Minibinder variants against the Flexivirga DivIVA domain-containing protein

Target, the DivIVA domain-containing protein from Flexivirga: MVRTLWTADHISRVEKPTLTTQPRGGYVMADVQRQLDRVVSLMRAQQPVPAIGTVGLRRARFKEGYTPESVTALFDNIAEWQRQLNIQHEVYDVDTADQQSDDRSRLKWSREQQVWVREIAFTTTRFGSAYEVDQVDDFLDNVLRAMGNGEPLPNIQSAQFHMARTGRGGYDAAAVDHFLDQLERIRPLN

Starting binder: SDEEELERRKEELIQSVREQFRRYGLPSEGLEARVRSAREPSEVRKARAKMIMTIDEAAERRR

Modelled complex:
């Protein structure tokens, strides 16, 4: 079976991204580059690129880093390219069933669903298992952006968060995990 | 410390709110004040979520 292929243009845009920097508080450049290298490796192997977000990216507190806006824009582009390849692939697989695709479809996430994600609160703790706050927050930002753009949510089952360091507060891991389980169960209105 | 990290996150968010709202011609002072009053990470997160949703709504109106 011949898959619809990632193009040289896709690969070039990920290998030589137009990312902007800021002097403090951006994403650590090495962390971003590691994600992009993984994406390029998958593209060169003509494999699907799983949903990517800012999970696992650290912030560069007193060092130059990539702006969250430029990183998010690039990751959103990659996700959109994968989404379009998925639609094309579904058409070919379903073509033996003569199904028509609708490339104008946007998922409708209700305002209630978006407010639910916006308003969820996690207890912070220094005791027991806790996730790093930035990583959970960045993942939930990506969820809200997907909802706002009418897109499928980032892959919740593949989300990974570093544990907060000993002596530092983080979001209670059980509470976050419980919320992610609930998040997996919601469906768009359409 | 956790308090220093919280203040850093608040500072970053205020700058992002100003920049994003400026791009859409939205007044940012109310959300900036909400960020300044935050005392724990969840409050900062909720304020950032409000920024994201507000920007998404503004982008829809420009379509």
């Amino acid at each position: 079976m011949v898959r619809t292929l990632w193009t040289a243009d896709h690969i070039s845009r990920v290998e030589k991204p137009t990312l902007t920097t800021q002097p403090r508080g951006g994403y650590v450049m090495a962390d971003v580059q590691r994600q992009l290298d993984r994406v390029v490796s998958l593209m060169r192997a003509q494999q699907p690129v799983p949903a990517i977000g800012t999970v696992g990216l650290r912030r560069a507190r007193f060092k130059e880093g990539y702006t969250p806006e430029s990183v998010t824009a690039l990751f959103d582009n990659i996700a959109e390219w994968q989404r379009q390849l998925n639609i094309q692939h579904e058409v070919y697989d379903v073509d033996t069933a003569d199904q028509q695709s609708d490339d104008r479809s946007r998922l409708k996430w209700s305002r209630e669903q978006q407010v639910w994600v916006r308003e969820i609160a996690f207890t912070t703790t220094r005791f027991g298992s806790a996730y790093e706050v930035d990583q959970v927050d960045d993942f939930l930002d990506n969820v809200l952006r997907a909802m706002g753009n009418g897109e499928p949510l980032p892959n919740i089952q593949s989300a990974q968060f570093h544990m907060a360091r000993t002596g530092r507060g983080g979001y209670d891991a059980a509470a976050v995990d419980h919320f992610l389980d609930q998040l997996e169960r919601i469906r768009p209105l359409n | 410390s956790d308090e220093e990290e919280l203040e850093r996150r608040k500072e970053e968010l205020i700058q992002s709110v100003r920049e994003q709202f400026r791009r859409y011609g939205l007044p940012s002072e109310g959300l900036e004040a909400r960020v300044r009053s935050a005392r724990e990470p969840s409050e900062v997160r909720k304020a950032r979520a409000k920024m994201i949703m507000t920007i998404d709504e503004a982008a829809e109106r420009r379509r």

All structures and effects on binding were computed with a model, not measured.

Round 1 applied Q20R+R23H to the starting binder, which served as the first reference. Both residues sat in helix 1, without lasting contact with the target. Predicted affinity fell, and the mutations were dropped. The variant could not be placed reliably, and the contacts did not explain the loss.

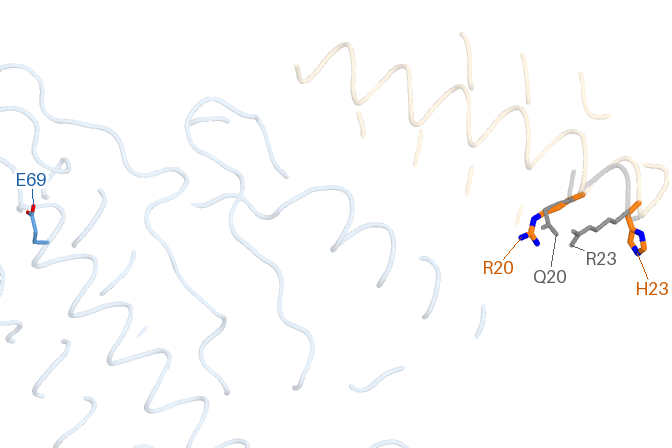
Q20R+R23H near target E69, with old side chains in gray, new ones in orange and target residues in blue. These views use one predicted model apiece and draw its polar contacts as dashes; the discussion ignores those that don't recur across predictions.

Round 2 tried S16H+R45H+K46G. Binder S16 had no steady partner. In helix 3, R45 hydrogen-bonded to the target backbone at V117, R118 and I120 and lay against I120, D137 and L140, while K46 engaged both the charge and the backbone of target E119. Predicted affinity fell sharply. No dependable pose emerged, possibly because histidine cannot match arginine's reach and glycine weakens a helix.

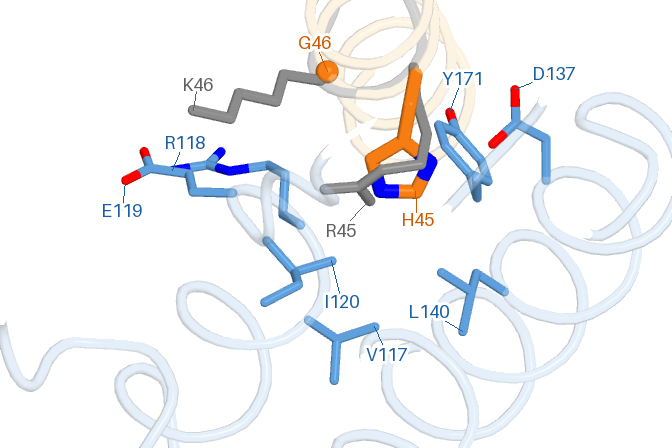
R45H+K46G with target V117 to I120, D137 and L140.

Round 3 paired Q15R+K46R. Binder Q15, in helix 1, made no regular contact, and K46 touched target A121 as well as holding E119. Predicted affinity rose, making this the reference. R46 only rested against target E119, R15 had no steady partner, and binder D2 gained a salt bridge to target R168. Added positive charge may have suited the site's acidic residues, but the contacts singled out neither mutation.

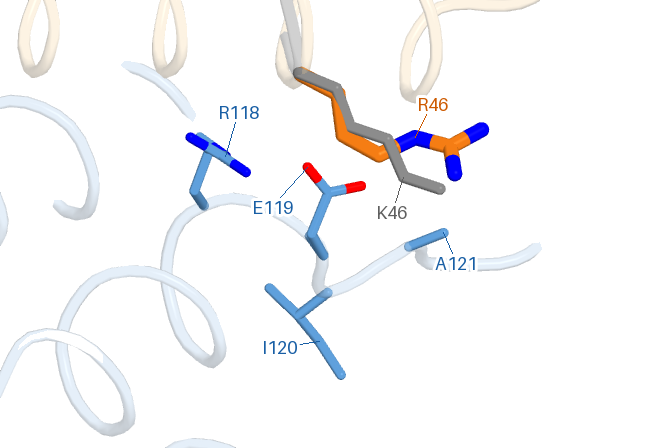
K46R beside target R118, E119, I120 and A121.

In round 4 the mutations were R9L+A49M. From helix 1, binder R9 had touched target V133 and formed a salt bridge with D134, while A49 in helix 3 sat against target R118. A large fall in predicted affinity left the reference unchanged. The binding mode was uncertain. Leucine cannot form a salt bridge, and methionine may have needed more room than alanine left.

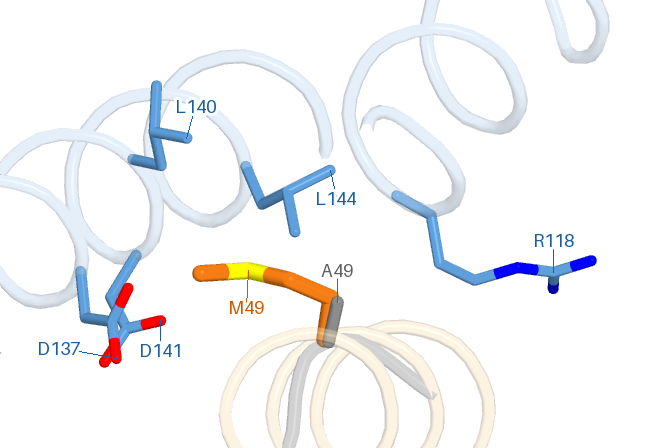
A49M overlaid on the reference pose, among target R118, L140, D141 and L144.

Round 5 made A49I+I52V in helix 3, where A49 met target R118 and I52 met target D141 and R145. Predicted affinity dropped steeply, and neither change was kept. With no trustworthy pose, the cause could only be inferred: branched isoleucine may have crowded position 49, while valine may have fallen short at 52.

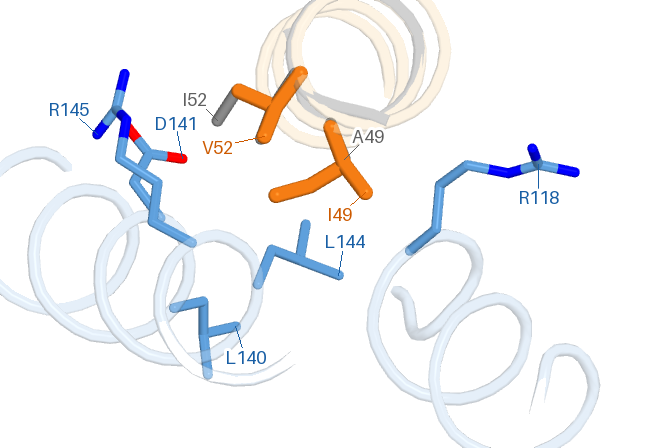
A49I+I52V overlaid on the reference pose, with target R118, D141, L144 and R145.

Round 6 changed both ends of the binder with S1Y+R63Q. S1 had grazed target R168, and R63 lay near the similarly charged target R106. Predicted affinity fell, so the reference stood. Y1 settled against target V133 in a shifted pose, and Q63 had no stable contact. Binder D2 lost its salt bridges to target R126 and R168 and its hydrogen bond to the G169 backbone, which probably outweighed any relief from repulsion.

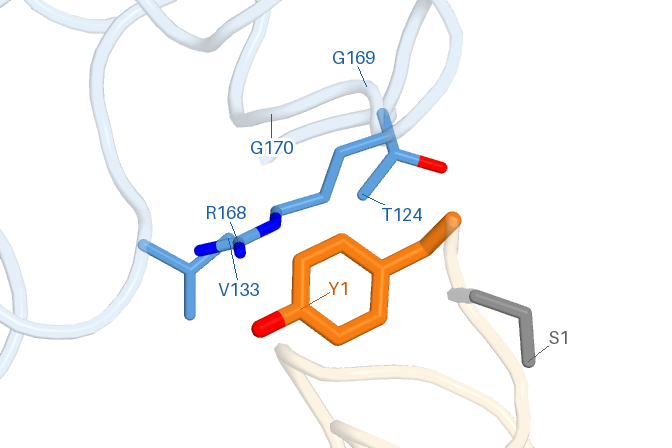
S1Y with the binders superimposed, near target T124, V133, R168 and G169.

Round 7 tested R9K+I55V. Binder R9 contacted target V133 and D134, whereas I55 in helix 3 had no consistent partner. Predicted affinity rose, and both mutations were carried forward. K9 gave up the V133 contact but formed salt bridges with target D134 and D137, and V55 stayed off the interface. The added charge pairing may have helped, though an indirect effect of valine was also possible.

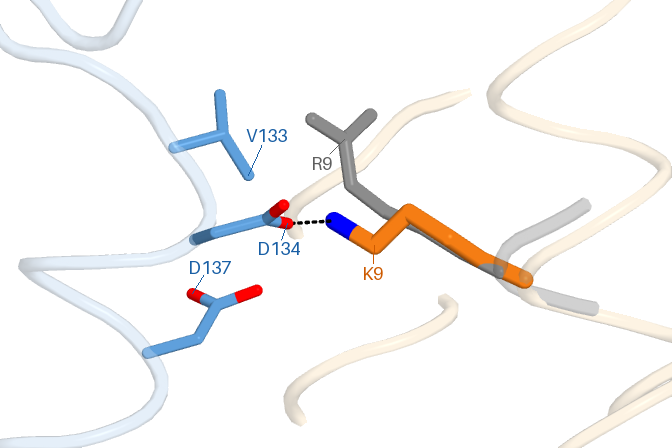
R9K beside target V133, D134 and D137.

Round 8 introduced M53N+E60A toward the end of helix 3. M53 had nestled among target Q114, R118 and L144, and E60 had paired with target R106. Predicted affinity fell far below that of the reference, which was retained. The model gave no reliable complex. Short, polar asparagine was probably a poor substitute for methionine's nonpolar packing, and alanine could not keep the salt bridge.

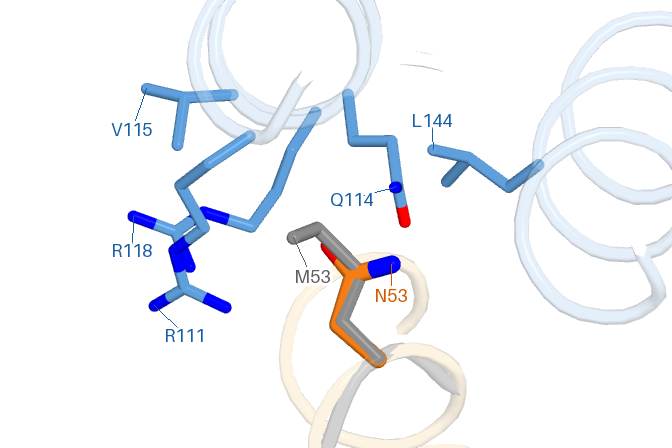
M53N overlaid on the reference pose, with target Q114, R118 and L144.

Round 9 combined K9R+G30A+K50I. Binder K9 bridged target D134 and D137, G30 in helix 2 had no steady contact, and K50 lay against target R118, placing positive charges together. Predicted affinity rose, and the variant became the reference. I50 kept the packing against R118 without the repulsion, and R9 returned to target V133 and D134.

Elsewhere, binder R8 gained a salt bridge to target D134, the P41 backbone hydrogen-bonded to target Y171, and R48 traded target D137 for D138 as a charge partner. Binder D2 lost its salt bridge to target R168, and R45 its bond to the target R118 backbone. Removing the charge at 50 was a plausible cause of the gain, and alanine may have steadied helix 2, but neither was tested alone.

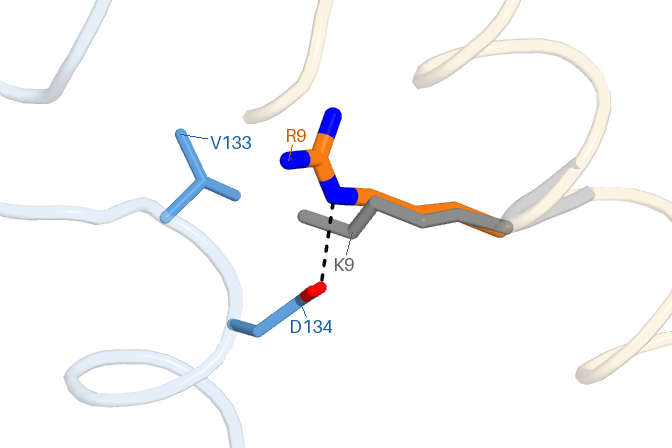
K9R with the binders superimposed, beside target V133 and D134.

Round 10 tried R23E+I52A. In the reference, binder R23 hydrogen-bonded to target N77, and I52 lay across target D141, L144 and R145. The pair was discarded after a steep fall in predicted affinity. No clear pose was found. Alanine probably left the patch around L144 uncovered, and reversing the charge at 23 may have added to the cost.

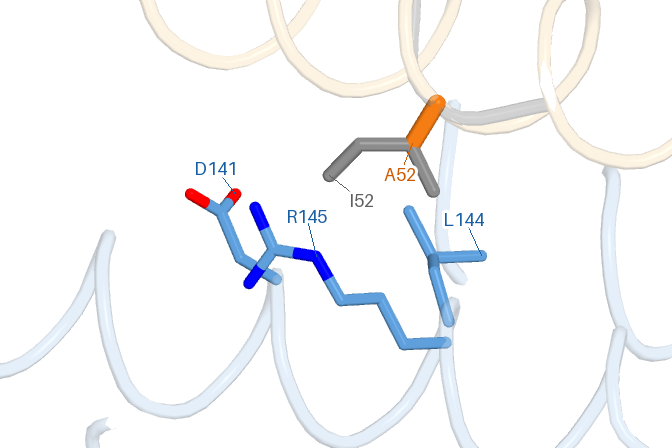
I52A overlaid on the reference pose, facing target D141, L144 and R145.

Round 11 brought R9Y+E60D, at binder residues that formed salt bridges with target D134 and R106 respectively. Predicted affinity fell heavily and the reference held. The variant's placement was unresolved. Tyrosine lacks the positive charge that arginine and lysine had offered D134, and the shorter aspartate may not have reached R106.

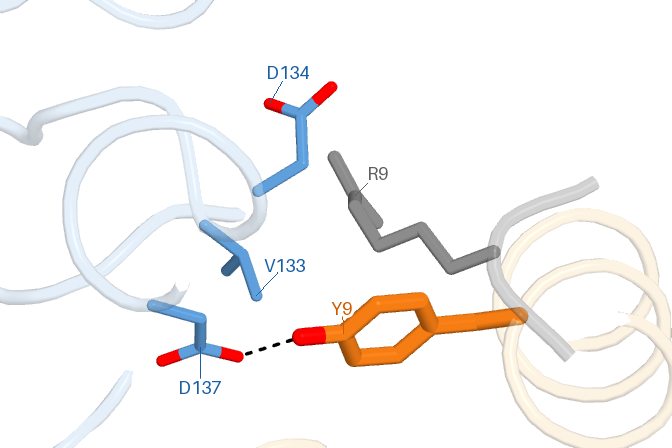
R9Y near target V133, D134 and D137.

In round 12, E5Q+A49R altered a helix 1 glutamate close to the likewise acidic target D134, along with the alanine against target R118. Predicted affinity fell by a wide margin, and both were rejected. There was no credible pose to inspect. A long, positive side chain beside R118 probably cost more than neutralizing binder E5 could return.

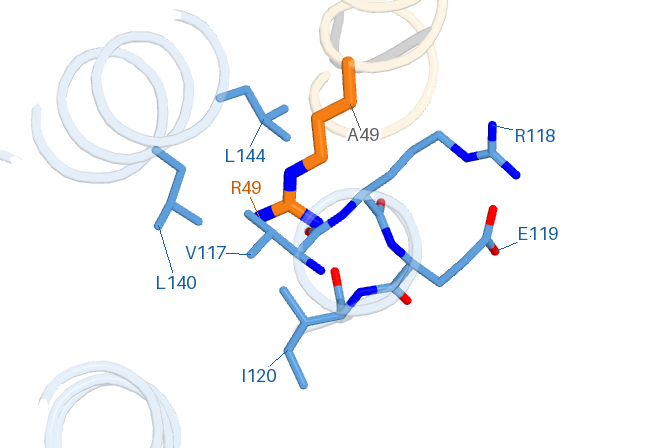
A49R overlaid on the reference pose, with target V117 to I120, L140 and L144.

Round 13 tested D2S+S42Y+I52L. Binder D2 held target R126, R168 and G169; S42 touched target A121 and hydrogen-bonded to the F122 backbone; and I52 covered target D141, L144 and R145. Predicted affinity dropped sharply, so nothing was adopted. The complex was poorly defined. A lost salt bridge at 2, a bulky ring at 42 or altered branching at 52 could each have been responsible.

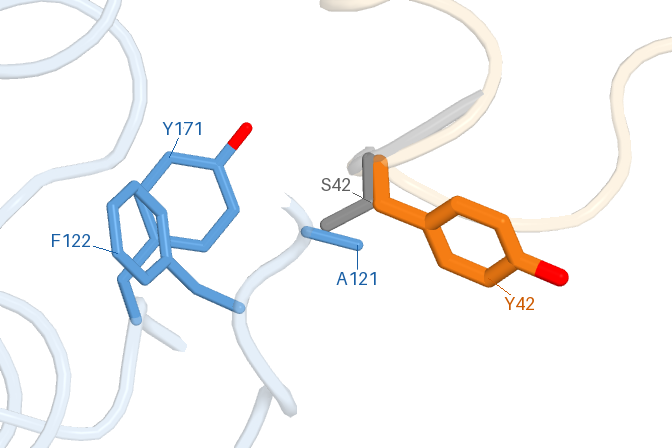
S42Y overlaid on the reference pose, near target A121, F122 and Y171.

Round 14 made R15Q+A49Y+I50P. By this point binder R15 had a hydrogen bond to target Q22 and a salt bridge to E69, while A49 and I50 both leaned on target R118. The fall in predicted affinity was large, and the reference remained. The model settled on no convincing arrangement. Proline likely disrupted helix 3, tyrosine may have been too big at 49, and glutamine could not supply the charge at 15.

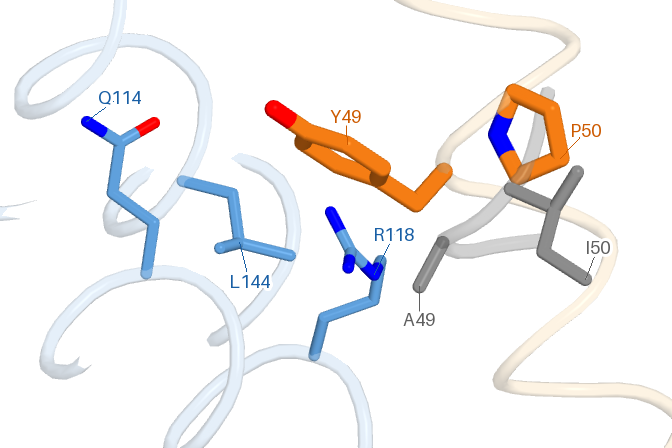
A49Y+I50P with target Q114, R118 and L144.

Round 15 paired E12G+I52Q. From helix 1, E12 hydrogen-bonded to target Q22, touched P68 and formed a salt bridge with R59. Binder I52 sat on the patch around target L144. Predicted affinity fell steeply, and the variant was set aside. Its pose was unreliable, but glycine has no side chain to make those contacts, and polar glutamine probably suited the patch less well than isoleucine.

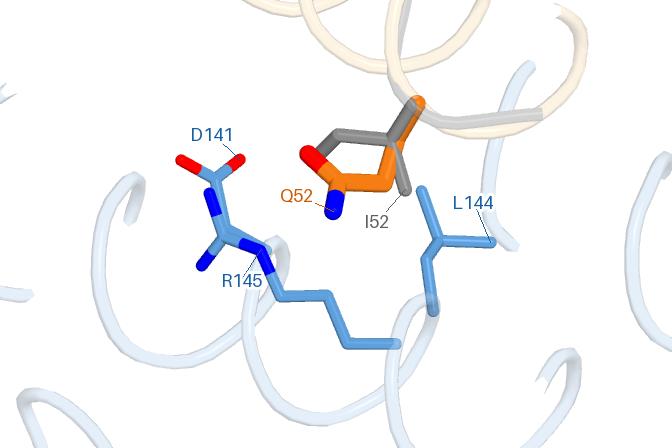
I52Q overlaid on the reference pose, against target D141, L144 and R145.

Round 16 introduced R45I+I50E. Binder R45 had bonded to the target backbone at V117 and I120, and I50 had rested on target R118. Predicted affinity fell a long way, leaving the reference in place. The binder adopted a different pose, with I45 against target I156, A159 and F161, and E50 against target M163. Isoleucine's side chain cannot donate hydrogen bonds, so the original site may have lost an anchor.

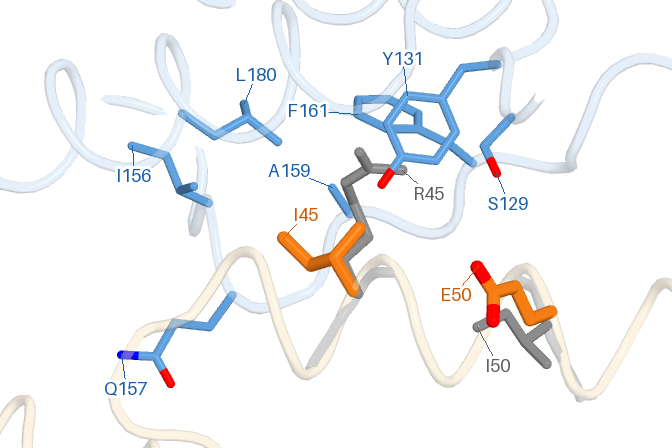
R45I+I50E with the binders superimposed, showing target residues including I156, A159 and F161.

Round 17 replaced two helix 3 arginines through R46M+R48Y. R46 had formed a salt bridge with target E119, and R48 with target D138 and D141 while also touching D137. A sharp fall in predicted affinity ruled the pair out. The variant could not be positioned with confidence, probably because neutral side chains no longer complemented these acidic residues.

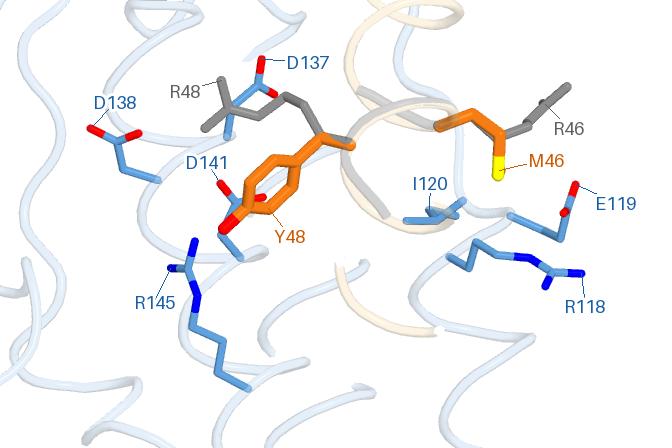
R46M+R48Y overlaid on the reference pose, with target E119, D137, D138 and D141.

Round 18 tried D2E+I52F. Binder D2 engaged target loop residues R126, R168 and G169, and I52 pressed against target D141, L144 and R145. Predicted affinity fell greatly, and the reference was kept. No firm pose resulted. The phenyl ring may have fitted poorly where isoleucine had sat, and the longer acid may have misaligned the loop contacts.

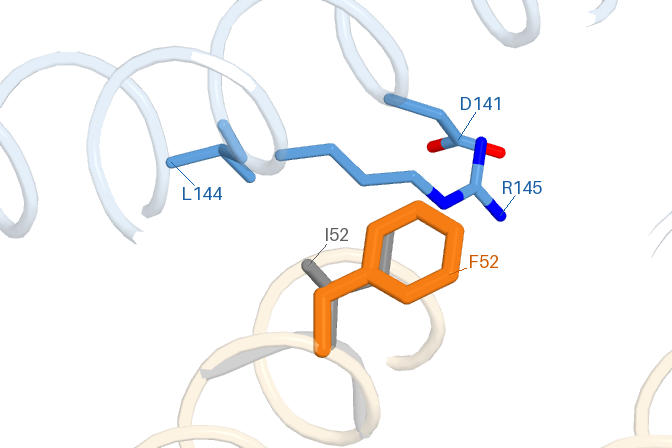
I52F overlaid on the reference pose, beside target D141, L144 and R145.

The best design overall came from round 9 and differed from the start by Q15R+G30A+K46R+K50I+I55V. Its predicted affinity was far higher than the starting binder's, and its interface was modelled with confidence.

Final binder: SDEEELERRKEELIRSVREQFRRYGLPSEALEARVRSAREPSEVRRARAIMIMTVDEAAERRR

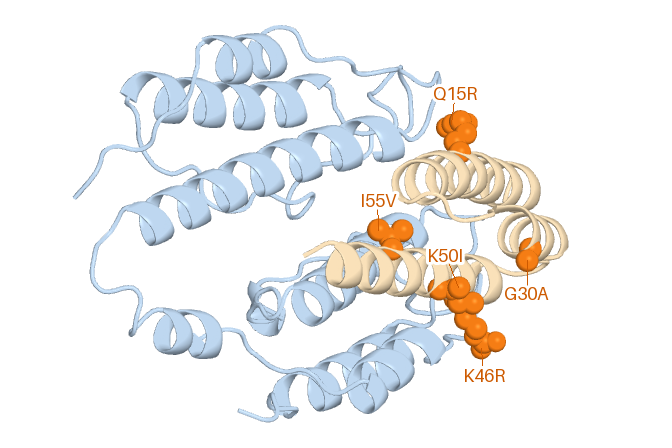
The final complex, with the target in pale blue, the binder in pale orange and side chains that differ from the start as orange spheres.

The predictions favored a binder whose helix 3 carried most of the interface, although every round changed several residues, so individual preferences remained inferences. That helix offered R45 to the target backbone at V117 and I120, R46 to target E119, and R48 to target D138 and D141. Its nonpolar face set a small A49 and an uncharged I50 against target R118, with I52 and M53 around target L144. At one end, binder P41 and S42 fitted against the target's loops, and at the other, E57 and E60 paired with target R111 and R106. Helix 1 added complementary charges: D2 and E12 for target R126 and R59, R8 and an arginine or lysine at 9 for target D134, and R15 for target E69.

The predictions disfavored variants that enlarged binder A49 or S42, replaced I52 even with a close relative, or made position 53 polar. They also argued against removing the arginine at 45 or 48, losing the positive charge at 9 or 46, and introducing glycine or proline within the contacting helices.